# Reading a nanobody interface with a DUF3006 protein

The starting design is a nanobody (VHH) that lays its CDR3 loop along a strand of its target, a DUF3006 domain-containing protein from Haladaptatus.

Target sequence: MTDENTSSPQTFTAVLDRFEEKQAVLLLESDGEIVDELVIQRNDIPESGRHQDAIFTVTIDGSTMVEIEYEPTETEERVDAAQEQFDRLARRPPDDTE

Starting nanobody: QVQLVESGGALVQPGGSLRLSCAASGFRVSISNMRWYRQAPGKEREWVAYITGFVGETSYEDSVKGRFTISRDDARNTVYLQMNSLKPEDTAVYYCAKERLDYSDPGAFSWGQGTQVTVSS

Structure prediction before any mutation:
């Protein structure tokens, strides 16, 4: 009997959190939650996505990363959404909480 | 950032029981391969128990089979080690460990600081 954990690759959204020497640390997300960290070589990241907060789709099979793809549109959308939220909070009066 | 914090270590008499806890943050224990190791003074760190991510299959070192049980609480993001019928040879610092997803260093672990278990009359 096969199940998807042992016989098929798993796909995650990943956010580049930081660089450490020659390595990059990505945060894996599932359903909007961080579920793990992934450490890869800095140079295995597509050059256009070698920056903090870059969004990727990663495919993992067991302990092996099979594929990583930079998502420029999602990266831009998340930056825009965060900026909009910041702008709204910076303009709201302090007592507008309910 | 991955963190593991062990607790529950204590002084107990032979034949007693303890439950160790490993509170995890920065990842979900439900999808991670988790282990307990122990290290007695002057000895090398040794594997004690293992639980796989997802299905939660368990495995144990021979000397603890039938006495120790590894489990997890996915809602609390915590791994446990229930230790029954404790013996003086179980005296050690117990460490929780998480297998890392590290493409550049396969088989690497993240470790907690450890919790001391002492079995003595």
């Amino acid at each position: 009997m096969t199940d998807e954990n042992t016989s098929s690759p798993q796909t995650f959204t990943a956010v580049l959190d930081r660089f450490e020497e020659k390595q990059a640390v990505l945060l894996l997300e599932s359903d909007g939650e961080i579920v793990d960290e992934l450490v890869i070589q800095r140079n295995d990241i597509p050059e256009s996505g070698r920056h903090q907060d870059a969004i990727f789709t990663v495919t993992i099979d067991g302990s092996t990363m099979v594929e990583i793809e930079y998502e420029p549109t999602e990266t831009e959308e998340r930056v825009d959404a965060a900026q909009e939220q910041f702008d709204r909070l910076a303009r709201r009066p302090p007592d507008d909480t309910e | 950032q991955v963190q593991l914090v062990e607790s529950g270590g204590a002084l107990v008499q032979p034949g007693g029981s303890l439950r160790l806890s490993c509170a995890a943050s920065g990842f979900r224990v439900s999808i991670s391969n988790m282990r307990w190791y122990r290290q007695a003074p002057g000895k090398e760190r040794e594997w004690v128990a293992y639980i796989t991510g997802f299905v939660g299959e368990t495995s144990y070192e021979d000397s603890v089979k039938g006495r120790f049980t590894i489990s997890r609480d996915d809602a609390r993001n915590t791994v446990y080690l229930q230790m029954n019928s404790l013996k003086p040879e179980d005296t050690a610092v117990y460490y929780c460990a998480k297998e890392r997803l590290d493409y550049s260093d396969p088989g690497a672990f993240s470790w907690g600081q450890g919790t001391q278990v002492t079995v003595s009359s």

Every structure and binding verdict here comes from computation, with nothing measured. Residues are numbered sequentially along each chain, not by an antibody scheme.

In CDR3, L101 and Y103 form backbone hydrogen bonds with target V39. L101 also rests against target D36 and L38, and Y103 against target I40 and M65. Nearby, binder K98 forms a salt bridge with target D36, and binder S104 reaches target Q23 and Q41. CDR1 sits alongside, with F27 on target D36 and both R28 and I31 on target V35. Each round mutates the best design so far, called the parent, and is judged against it.

Round 1. Is the binder with D105→N weaker or stronger? Prediction: stronger. In CDR3, D105 has no stable contact with the target, and the asparagine only grazes target Q23. Its neighbours gain packing, Y103 against target T64 and S104 against target Q23. Shedding a negative charge may help against this acidic protein, or may simply let the loop settle closer. N105 is carried forward.

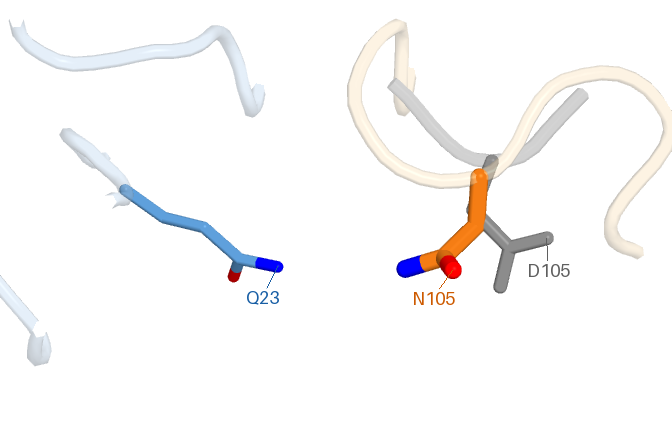
D105→N near target Q23, with the old side chain in gray, the new one in orange and the target's residues in blue. Only one of the repeated predictions is pictured each time, with dashes for its possible hydrogen bonds; some don't hold up in repeat predictions, and the text doesn't count them.

Round 2. What happens to affinity when F54→T/D102→E is introduced? Prediction: it falls sharply. In CDR2, threonine loses the contact that F54 makes with target Q10, while glutamate at 102 still lies against target V39. Binder Y103 gives up contacts with target T64 and the M65 backbone, and a new salt bridge from binder R100 to target E37 apparently cannot compensate. Neither mutation can be blamed alone.

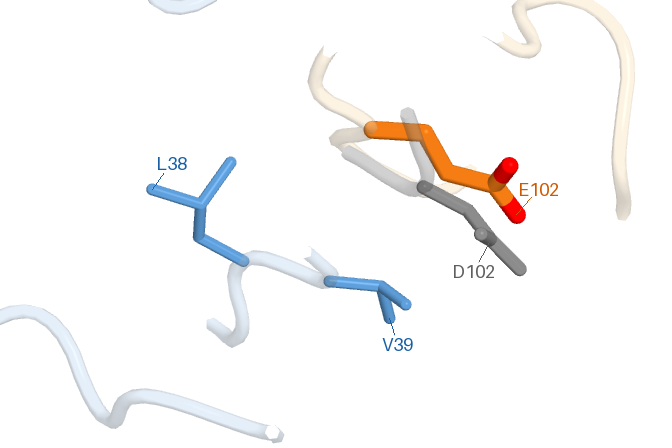
D102→E beside target L38 and V39.

Round 3. In which direction does F54→L/D102→W move binding, if at all? Prediction: steeply downward. The parent's F54 touches target Q10 and its D102 touches target V39, but the variant cannot be placed reliably on the target. A bulky tryptophan might crowd the paired strands, though the accompanying leucine keeps that a guess.

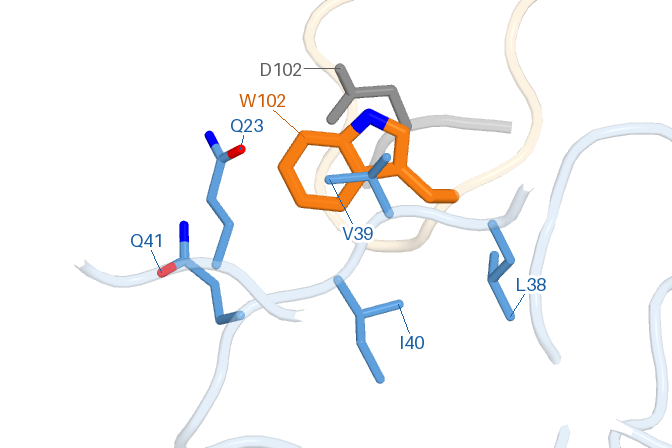
D102→W overlaid on the parent's pose, with target Q23, L38, V39, I40 and Q41.

Round 4. How does L101→Y/Y103→N compare with the parent in affinity? Prediction: it outperforms the parent. Tyrosine at 101 keeps leucine's contacts and extends to target L28, I60 and S63. The smaller asparagine at 103 gives up target L38 and S63 but still lies against I40, T64 and M65, with hydrogen bonds to the V39 and M65 backbones. Binder D102 gains a backbone bond with target S63, and binder P106 meets target T64. Shifting the large ring along the loop plausibly improves its fit, but the credit belongs to the pair, and both are carried forward.

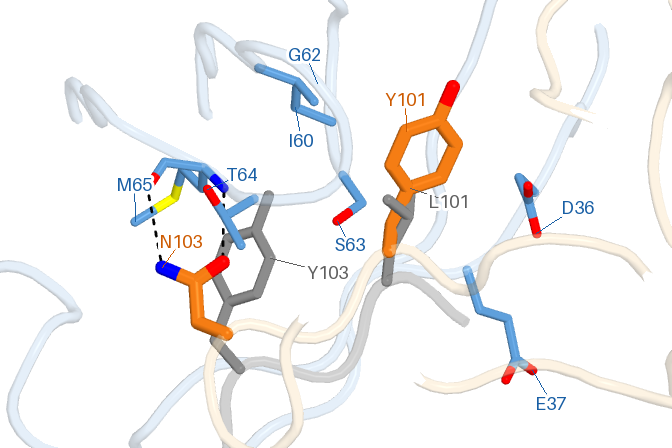
L101→Y/Y103→N among target D36, E37, I60, S63, T64 and M65.

Round 5. Is N103→L a gain or a loss for binding? Prediction: seemingly a heavy loss. The variant has no trustworthy bound arrangement to inspect. Leucine is close to asparagine in size, but its side chain cannot hydrogen-bond to the backbone of target M65, as both asparagine and the earlier tyrosine do. That suggests a polar group matters here.

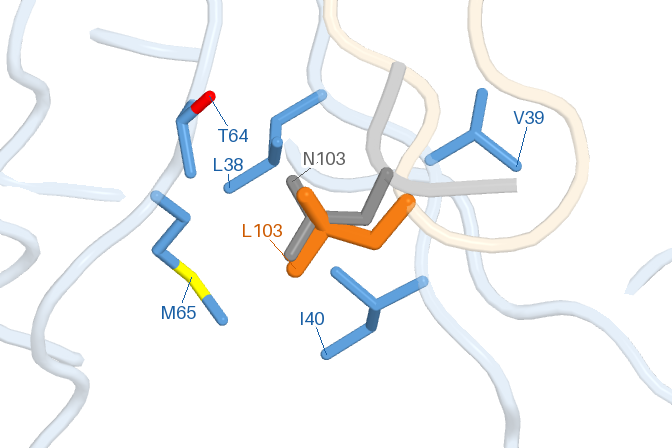
N103→L with target L38, V39, I40, T64 and M65.

Round 6. Does S32→T/R100→Y make the binder weaker or stronger? Prediction: much weaker. In the parent, S32 of CDR1 only brushes target D36, and R100 of CDR3 only brushes target V39 and S63. Even so, the variant finds no convincing position on the target. Such light contacts do not explain a drop this large.

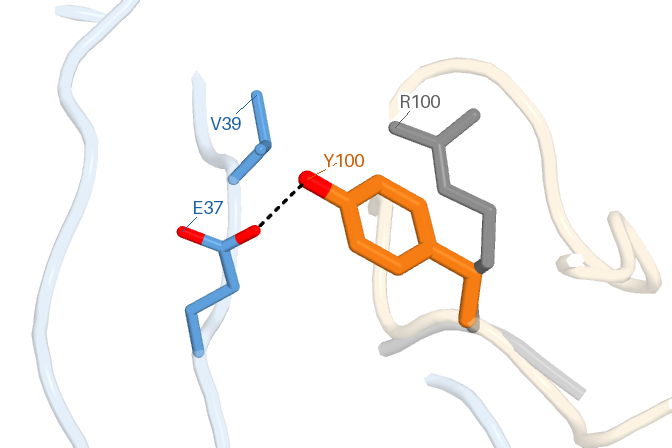
R100→Y near target E37 and V39.

Round 7. What does S104→V do to affinity? Prediction: affinity rises. Serine hydrogen-bonds to target Q23 and Q41, whereas valine nestles against both and also reaches target V39 and I40. Binder E99 picks up a hydrogen bond to target S63 as well. Exposed hydrogen bonds compete with water, so trading them for broader packing from a strand-friendly residue is a plausible source of the gain. V104 joins the parent.

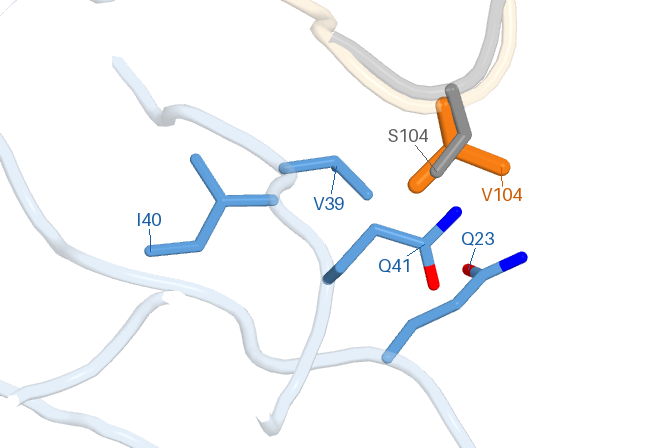
S104→V with target Q23, V39, I40 and Q41.

Round 8. Which way, if any, does binding shift with Y101→P? Prediction: far downward. No reliable complex emerges. Proline lacks the backbone NH that strand pairing uses, so it probably disrupts the pairing with target V39. Its small ring is also unlikely to cover target L28, L38 and I60 as tyrosine does.

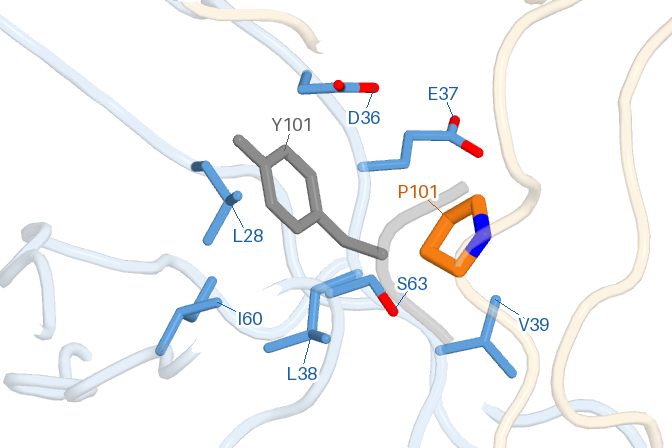
Y101→P overlaid on the parent's pose, with target L28, D36, L38, V39, I60 and S63.

Round 9. How does the affinity of N103→P measure up to the parent's? Prediction: it falls far short. This variant has no dependable placement either. Asparagine bonds to target V39 through its backbone and also to the backbone of target M65. Proline has no hydrogen to donate to either and restricts the loop's shape, which likely accounts for the loss.

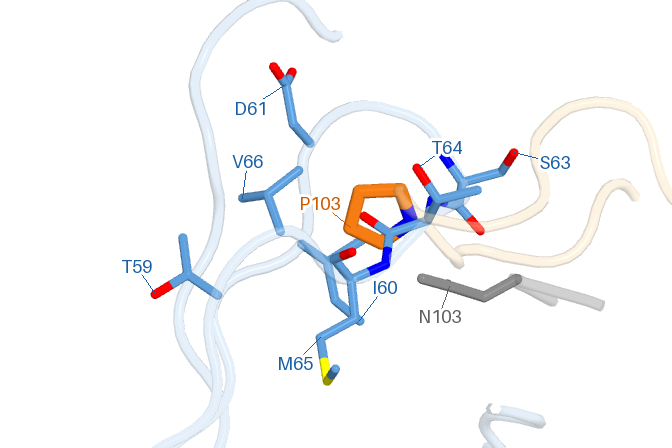
N103→P overlaid on the parent's pose, with target I60, S63, T64 and M65.

Round 10. Does F27→Y/N103→I count as a gain or a loss? Prediction: seemingly a large loss. Either ring at binder position 27 rests on target D36. Isoleucine at 103 keeps the pairing with target V39 and adds contact with L38, but the bond to the M65 backbone disappears. Binder E99 and Y101 also let go of target S63. This fits a need for a polar group at 103, although F27→Y may contribute.

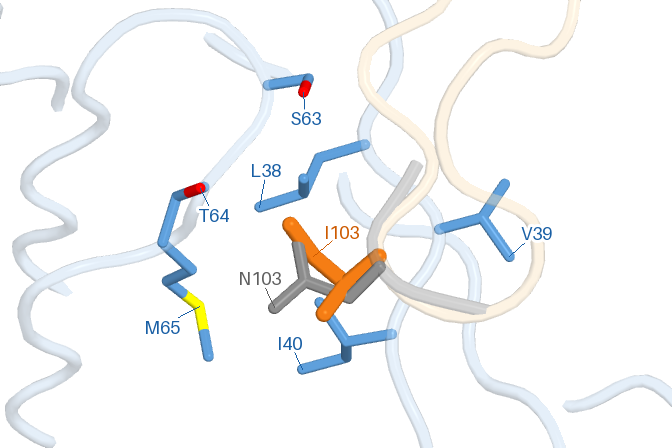
N103→I with target L38, V39, I40, S63, T64 and M65.

Round 11. Weaker or stronger: the binder with F54→V? Prediction: neither, as it comes out about the same. Valine loses the contact with target Q10. Binder I31 and E99 also leave target F12 and S63, respectively, while binder V2 meets target E37. The ring at 54 therefore looks dispensable. That casts suspicion on the D102 mutations in rounds 2 and 3, though those involve another parent and other residues at 54. The parent keeps F54.

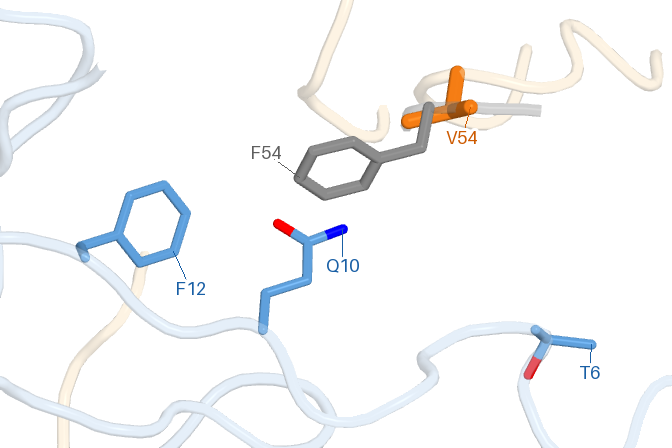
F54→V near target T6, Q10 and F12.

Round 12. What becomes of affinity with N103→G? Prediction: it drops a long way. Glycine retains the backbone pairing with target V39 but loses the contacts with I40, T64 and M65. The binder shifts, and its D102 and P106 lose their holds on target S63 and T64. Backbone pairing alone appears insufficient, with the asparagine side chain helping to seat the surrounding loop.

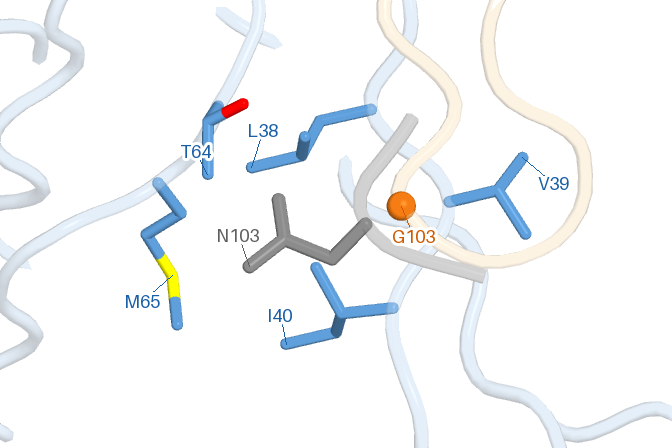
N103→G with target L38, V39, I40, T64 and M65.

Round 13. In which direction, if any, does G53→Y take binding? Prediction: sharply downward. This CDR2 glycine has no lasting target contact, and tyrosine adds one with target Q10, so the contacts do not explain the result. Glycine can adopt backbone shapes that strain other residues, and the loop may depend on that freedom.

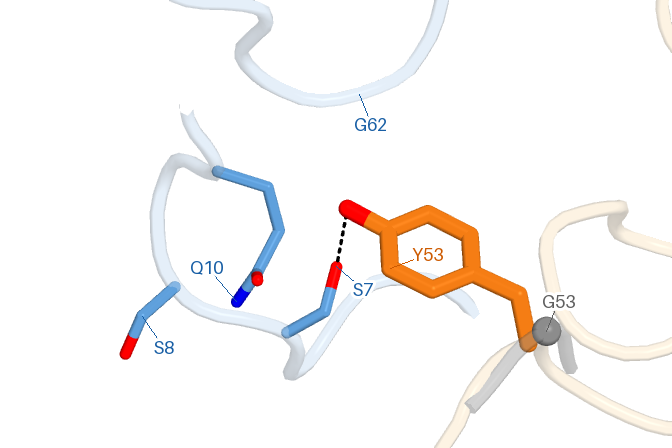
G53→Y near target S7, S8, Q10 and G62.

Round 14. How does R28→V/D102→V fare against the parent in affinity? Prediction: it falls well below. In the parent, R28 bonds to target V35 and D102 to target S63, both backbone to backbone. Valine could in principle make either bond, yet the variant has no credible docked position. The cause could lie with either side chain or both.

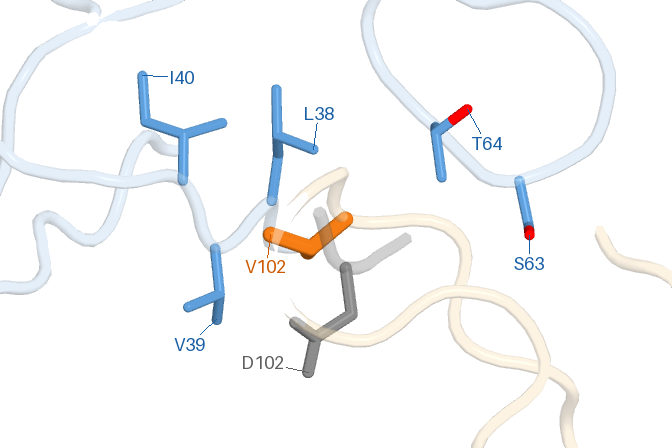
D102→V overlaid on the parent's pose, with target L38, V39, I40, S63 and T64.

Round 15. Would F54→R be a gain or a loss for binding? Prediction: seemingly a severe loss. The variant cannot be positioned with any certainty. Losing the contact with target Q10 is an unlikely explanation, because valine loses it at no apparent cost. More likely, a long, positively charged side chain is poorly tolerated at this spot in CDR2.

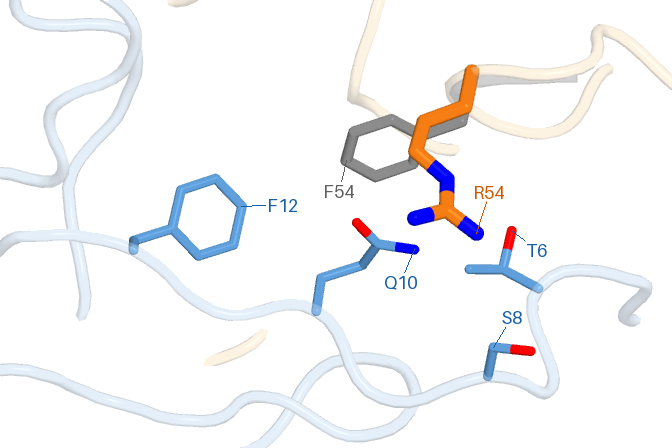
F54→R overlaid on the parent's pose, with target T6, S8, Q10 and F12.

Round 16. Is binding weaker or stronger with N33→Y/P106→S? Prediction: far weaker. In CDR1, tyrosine reaches target G62 where N33 has no steady partner, while in CDR3, serine loses proline's contact with target T64. Binder R28 gains a salt bridge to target E33, but binder F27 leaves target D36. Losing proline's packing and rigidity may matter, though its effect cannot be separated from the added bulk at 33.

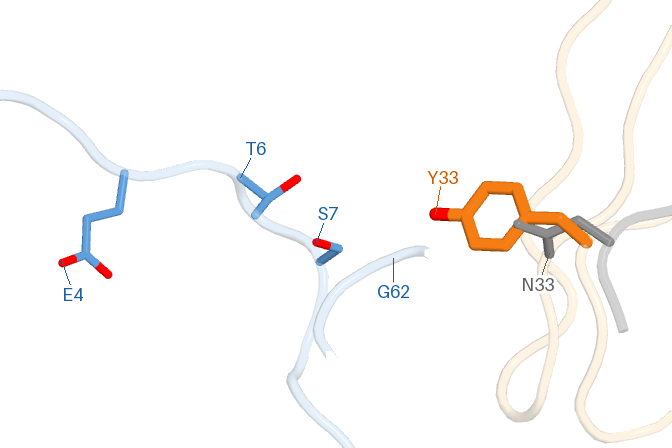
N33→Y near target E4, T6, S7 and G62.

Round 17. How does affinity respond to R28→S/N103→L? Prediction: it falls steeply. Serine at 28 preserves arginine's contacts with target V35. Leucine at 103 lies against target L38, I40, S63 and M65 but lacks the bond to the M65 backbone, and binder E99 and Y101 lose target S63. Since N103→L alone is very damaging in round 5, it is the likelier cause.

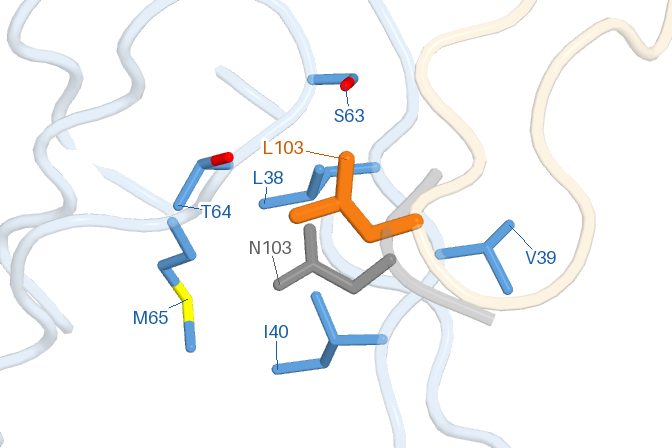
N103→L with target L38, V39, I40, S63, T64 and M65.

The best design overall comes from round 7. It carries L101→Y/Y103→N/S104→V/D105→N, has a confidently modelled interface, and is predicted to bind far better than the start.

Final nanobody: QVQLVESGGALVQPGGSLRLSCAASGFRVSISNMRWYRQAPGKEREWVAYITGFVGETSYEDSVKGRFTISRDDARNTVYLQMNSLKPEDTAVYYCAKERYDNVNPGAFSWGQGTQVTVSS

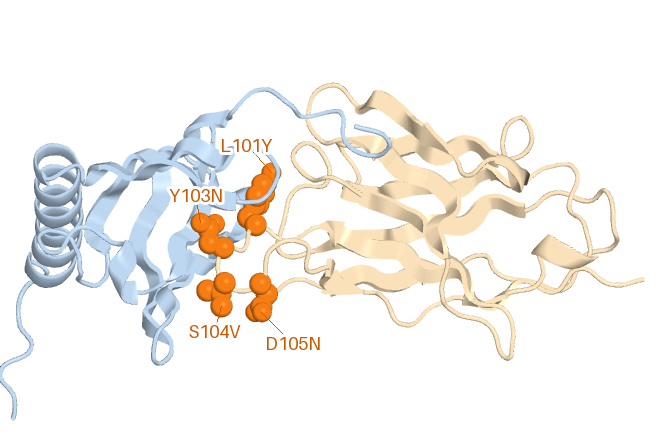
The final complex, with the target in pale blue, the binder in pale orange and the side chains that differ from the start as orange spheres.

For this target, the predictions favor a CDR3 that pairs its backbone with target V39 and S63 and covers the surface around them. They favor tyrosine at binder position 101, reaching target L28, L38 and I60, together with asparagine at 103, which both packs and hydrogen-bonds to the target's M65 backbone. A small hydrophobic valine suits 104, and neutral asparagine is preferred over aspartate at 105. Around this core, the binder keeps K98 and F27 on target D36, R28 and I31 on target V35, and P106 on target T64.

The predictions argue against proline at binder positions 101 or 103, against glycine or a purely hydrophobic side chain at 103, and against tyrosine at 53. Position 54 accepts valine but not arginine. Every variant that alters binder D102 also does badly, though always alongside another mutation, so keeping that aspartate is the cautious choice.